User: The target is a bacterial YlxR domain-containing protein: MLYTADMSKKKASPTERRDALLAEMASLRGLLNGSLVQRYSTCSRKNCACHTGERHGPRLYLAATGAGGQRQTYVPAACAARAAEGVAQGRRLRAIVREVTALNLRLLREAAEEAGRG

The starting minibinder is: GDDSDDNFAFALYKFSKAITELVEQGKISKKEKEKLETYIAEGVMKKPGKVSREEAKEAAKKIREKAKSLKEVYAILDKFFNS

Expert: Every structure and binding outcome here is predicted rather than measured.

User: Binder Tyr13 touches target Glu85 and Ala88, and binder Glu37 touches target Ala81. Is leucine in place of Tyr13, with isoleucine in place of Glu37, bad news for binding?

Expert: Yes, predicted binding suffers. No reliable bound arrangement emerges, and either edit could be responsible.

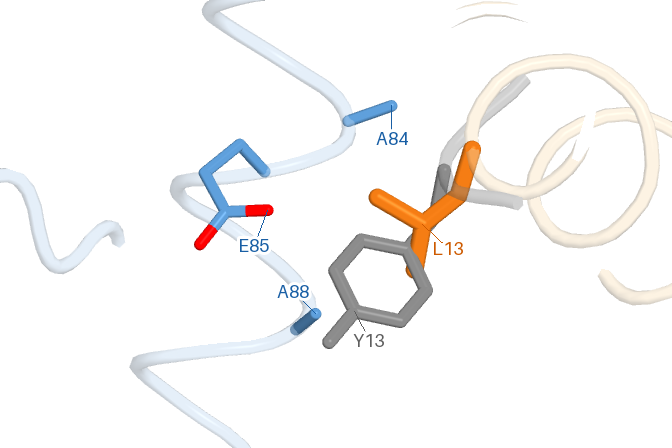
Leucine (orange) in place of binder Tyr13 (gray), with target Ala84, Glu85 and Ala88 (blue). Only one of the repeated predictions is pictured each time, with dashes for its possible hydrogen bonds; the discussion ignores those that don't recur across predictions.

User: Binder Phe8 rests against target Gln38 and Leu60, and binder Ala41 against target Ala77. How does tyrosine in place of Phe8, plus phenylalanine in place of Ala41, rank against the start?

Expert: The start is predicted to bind more strongly. The mutant's placement is uncertain, perhaps because the added hydroxyl or ring crowds the interface.

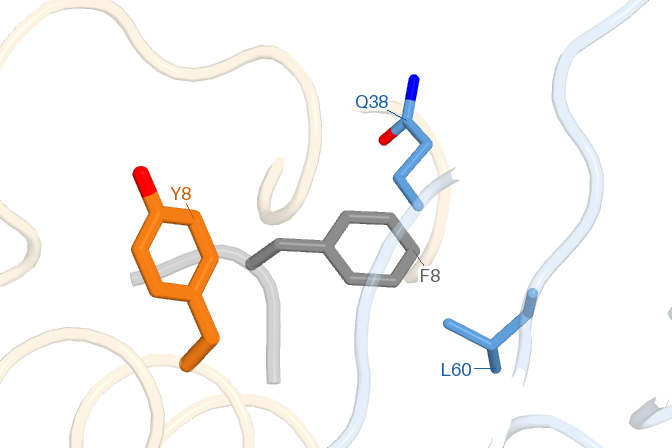
Tyrosine in place of Phe8, near target Gln38 and Leu60.

User: Binder Ser16 meets target Ala81, while binder Thr38 grazes target Ala77 and Ala78. Is combining isoleucine in place of Phe8, alanine in place of Ser16 and aspartate in place of Thr38 neutral?

Expert: No, it's predicted to be detrimental, with no convincing complex. Losing the aromatic ring may contribute.

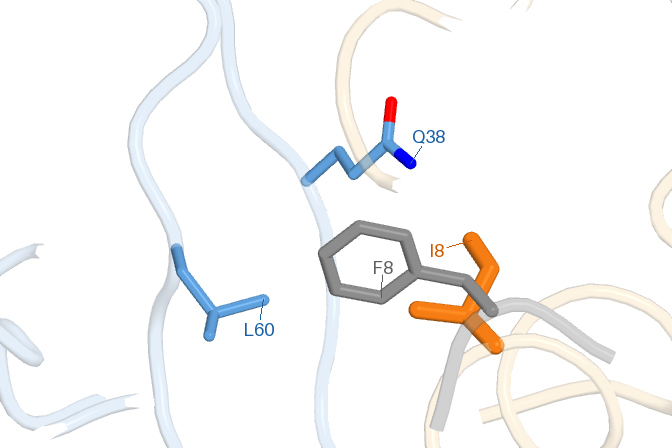
Isoleucine in place of Phe8, near target Gln38 and Leu60.

User: Would methionine in place of Glu37 and leucine in place of Ala41, facing target Ala81 and Ala77 respectively, strengthen binding?

Expert: No, it would be expected to weaken. The fit becomes unclear; position 41 may have little room to spare.

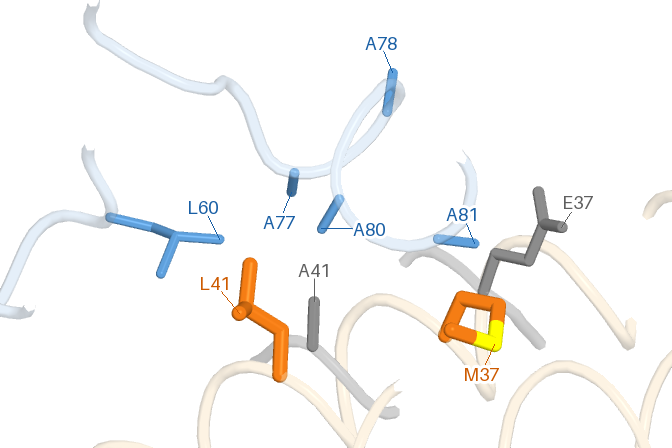
Methionine and leucine at binder positions 37 and 41, near target Ala77 and Ala81.

User: Binder Asp6 skims target Arg91. Classify glutamate in place of Asp6, with aspartate in place of Glu37, by its effect on affinity.

Expert: Strongly affinity-enhancing in the prediction, making this the current lead. Both positions keep the same target partners, so the contacts don't explain the gain.

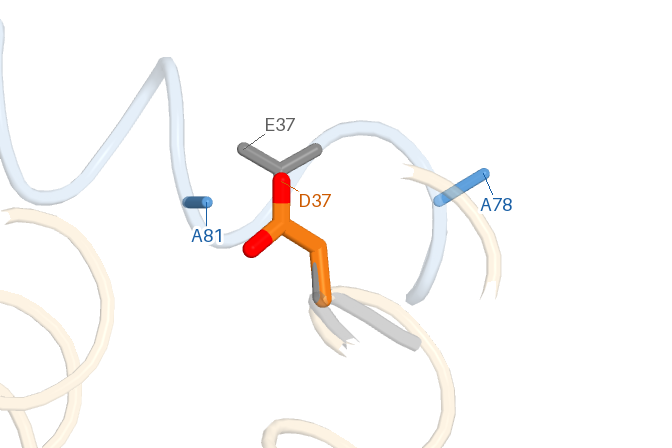
Aspartate in place of Glu37, beside target Ala78 and Ala81.

User: Binder Asp5 touches target Val37 and hydrogen-bonds to the target's Gln38 backbone. Is tyrosine in place of Asp5, with glutamine in place of Thr38, bad news?

Expert: Yes, modelled binding suffers badly, and the binder has no clear seat. A bulky ring probably cannot reproduce the short side chain's bond to that strand.

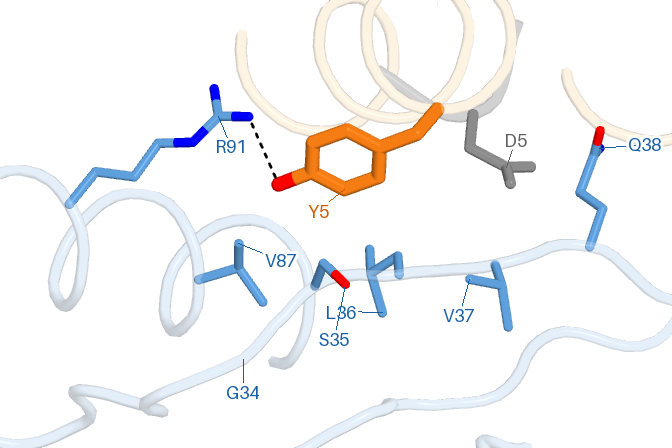
Tyrosine in place of Asp5, beside target Leu36, Val37 and Gln38.

User: Binder Tyr13 still meets target Glu85 and Ala88, and binder Asp37 target Ala81. Rank valine in place of Tyr13, plus leucine in place of Asp37, against the current lead.

Expert: The mutant is predicted to be stronger and takes over. Val13 contacts target Ala84 and Glu85, while Leu37 covers target Ala81, whose methyl group plausibly suits a nonpolar neighbor. Binder Asp5 gains target Leu36 and another hydrogen bond to Gln38. Binder Leu12 reaches target Ala80, though binder Ala9 loosens from target Leu36.

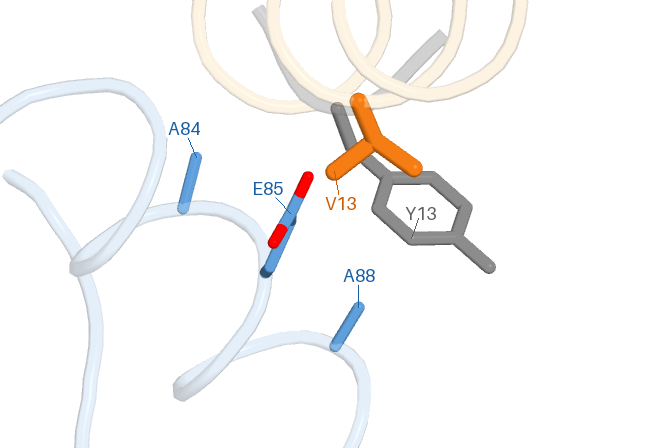
Valine in place of Tyr13, with target Ala84, Glu85 and Ala88.

User: Is tyrosine in place of Phe8, by target Gln38 and Leu60, neutral when paired with glutamate in place of Leu37, on target Ala81?

Expert: No, it's computed to be very detrimental, leaving no dependable complex. Both Tyr8 mutants lose ground, hinting that a hydroxyl suits this largely nonpolar patch poorly, though neither isolates it.

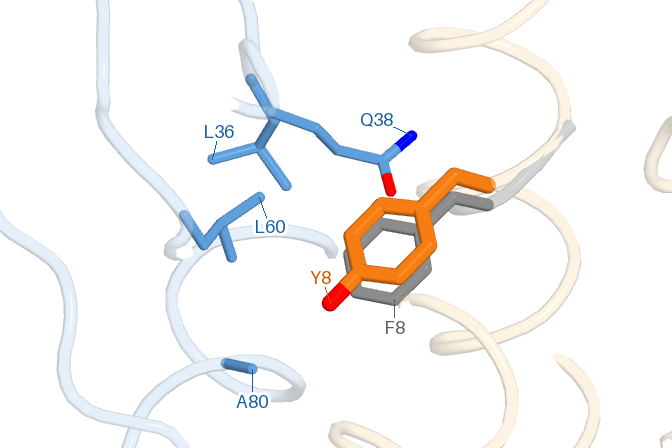
Tyrosine in place of Phe8, among target Leu36, Gln38 and Leu60.

User: Binder Ser4 brushes target Gln38, binder Asp5 bonds to it, and binder Leu12 contacts target Ala80 and Ala84. Would aspartate in place of Ser4, asparagine in place of Asp5 and methionine in place of Leu12 strengthen binding?

Expert: Yes, predicted binding strengthens, and all three carry forward. Asp4 stays peripheral, and Asn5 keeps both hydrogen bonds, so these apparently need no charge. Met12 lies on target Ala80 and Ala81, and binder Phe8 adds target Leu36. Flexible methionine may help the helix settle, but no edit can be credited alone.

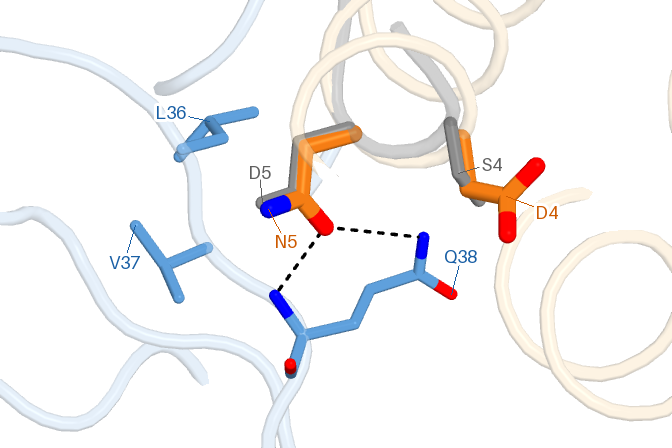
Aspartate and asparagine at binder positions 4 and 5, along target Leu36, Val37 and Gln38.

User: Binder Asp3 has no lasting target contact, and binder Thr38 now presses on target Ala77 and Ala78. Classify glutamate in place of each.

Expert: Neutral, by prediction, so the current lead stays. Glu3 remains free, and Glu38 meets the same alanines, perhaps through its hydrocarbon stem.

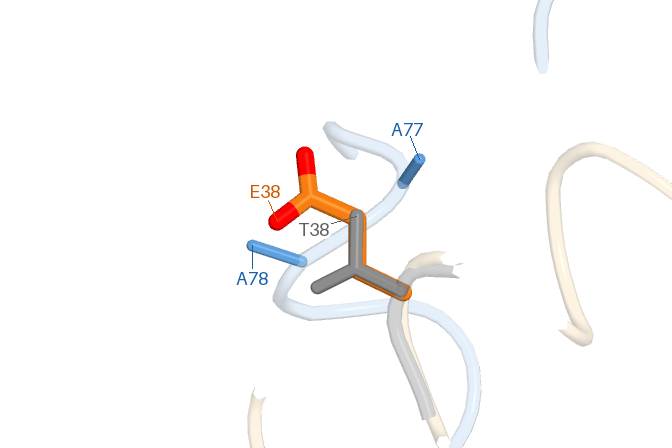
Glutamate in place of Thr38, beside target Ala77 and Ala78.

User: Binder Ala9 lightly touches target Leu36 and Ala84. Is methionine in place of Ala9, with tyrosine in place of Thr38, bad news?

Expert: Yes, expected binding drops sharply, with no trustworthy arrangement. Either larger side chain might prop the surfaces apart.

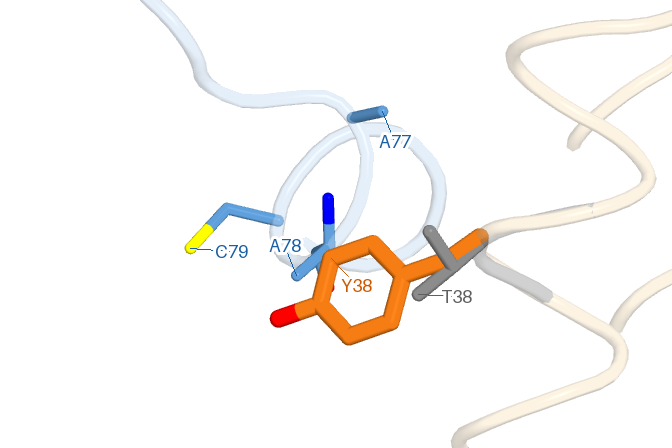
Tyrosine in place of Thr38, overlaid on the current lead's pose near target Ala77 and Ala78.

User: Binder Ser83, in a loop, has no stable target partner. Rank isoleucine in place of Ala9, plus glutamine in place of Ser83, against the current lead.

Expert: They look equivalent in the prediction, so neither edit stays. Ile9 nestles against target Leu36, binder Asp4 gains a backbone hydrogen bond with target Gln38, and binder Met12 adds target Ala84. Extra contacts need not improve a design.

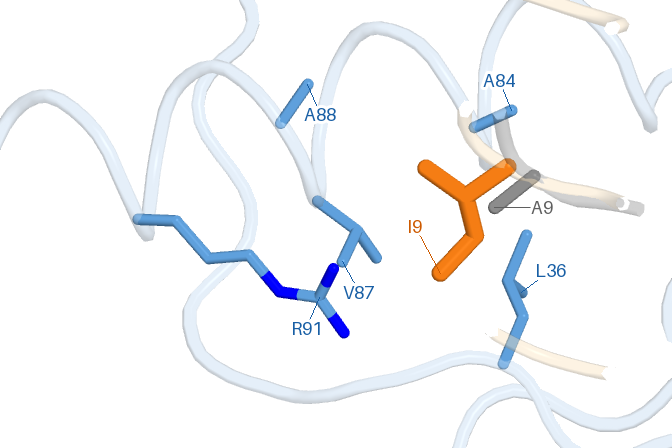
Isoleucine in place of Ala9, near target Leu36 and Ala84.

User: Binder Asn5 bonds to target Gln38, and binder Phe8 spans target Leu36, Gln38 and Leu60. Is aspartate in place of Asn5, with isoleucine in place of Phe8, neutral?

Expert: No, it's predicted to be highly detrimental, leaving the placement unresolved. Earlier leads carry Asp5, so suspicion falls on losing the broad, flat ring.

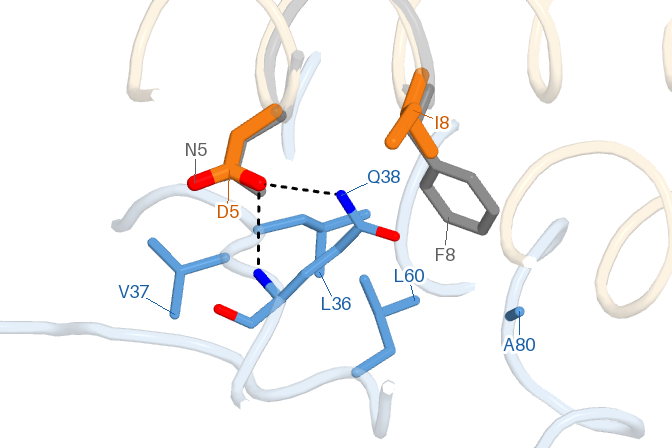
Aspartate and isoleucine at binder positions 5 and 8, near target Leu36, Gln38 and Leu60.

User: Binder Lys30 and Glu34 lack consistent target contacts. Would glutamate in place of Lys30, aspartate in place of Glu34 and isoleucine in place of Ala9 strengthen binding?

Expert: No, computed binding stays about the same, and the current lead stands. The previous Ile9 mutant's added contacts return, while binder Met12 loses target Ala80. Glu30 and Asp34 stay unengaged, so probably matter little.

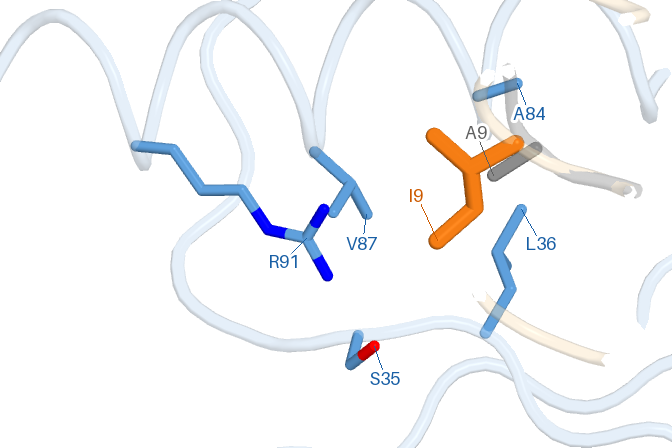
Isoleucine in place of Ala9, with target Leu36, Ala84 and Val87.

User: Classify glycine in place of Ala9, near target Leu36, together with phenylalanine in place of Met12, on target Ala80 and Ala81.

Expert: Severely affinity-reducing, as modelled, with no well-defined complex. Glycine may destabilize the binder's helix, or the rigid ring may fit poorly against the target's.

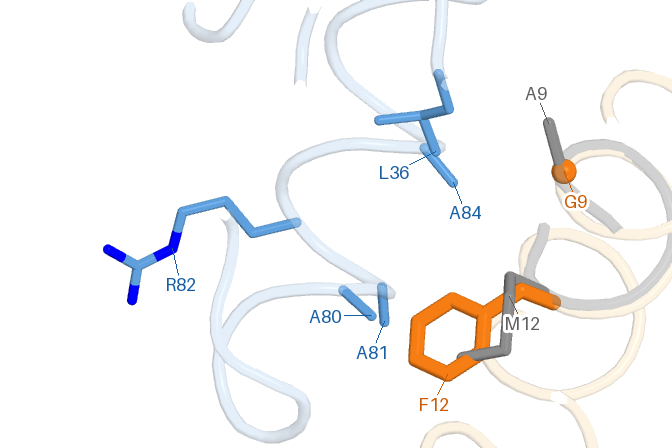
Glycine and phenylalanine at binder positions 9 and 12, overlaid on the current lead's pose near target Leu36, Ala80 and Ala81.

User: Binder Asn5 holds the target strand at Gln38, and binder Met45 touches Pro58 in a target loop. Is tyrosine in place of Asn5, with leucine in place of Met45, bad news?

Expert: Yes, predicted binding suffers greatly, and no credible fit remains. As before, tyrosine probably disrupts hydrogen bonding to the strand, although Leu45 may contribute.

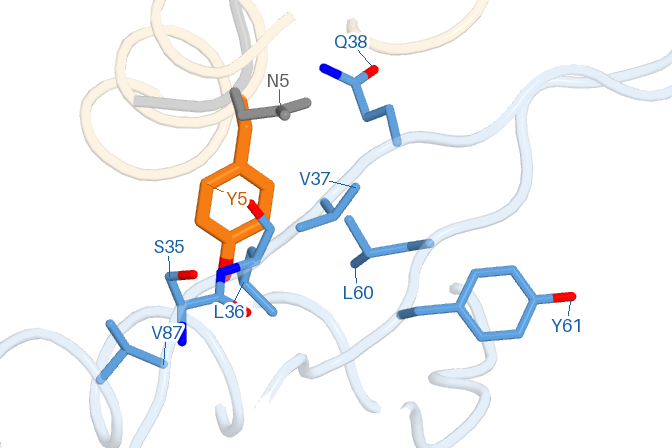
Tyrosine in place of Asn5, overlaid on the current lead's pose near target Leu36, Val37 and Gln38.

User: Which design is best overall?

Expert: The current lead, carrying Asp4, Asn5, Glu6, Met12, Val13 and Leu37, is predicted to bind far better than the start: GDDDNENFAFAMVKFSKAITELVEQGKISKKEKEKLLTYIAEGVMKKPGKVSREEAKEAAKKIREKAKSLKEVYAILDKFFNS

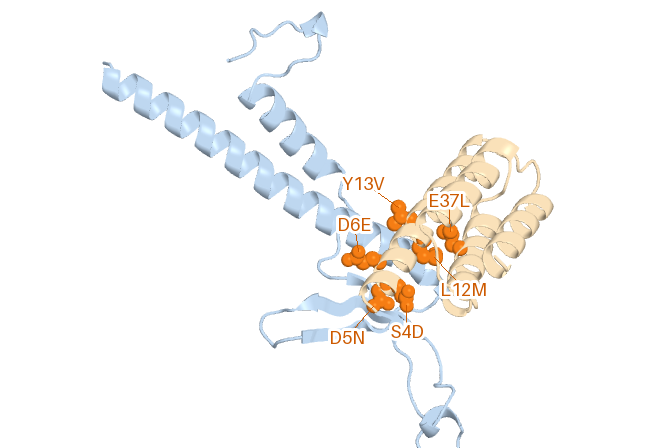
The final complex, with the target pale blue, the binder pale orange and changed side chains as orange spheres.

User: What does this target want from a binder?

Expert: Along the target's strands, the predictions favor a short hydrogen-bonding side chain at binder position 5 for target Gln38, and phenylalanine at 8 for target Leu36, Gln38 and Leu60.

Against the target's alanine-rich helical surface, they favor nonaromatic, nonpolar binder residues: Met12, Val13, Leu37 and a small Ala41, with threonine or glutamate at 38. In the final model, binder Glu6 also forms a salt bridge with target Arg91, binder Ser16 hydrogen-bonds to target Glu85, and binder Glu42 and Met45 contact target Ala77 and Pro58, respectively.

The predictions argue against tyrosine at binder positions 5 or 38, replacing Phe8, glycine or methionine at 9, phenylalanine at 12, and bulk at 41. Every mutant combines edits, so each preference remains an inference.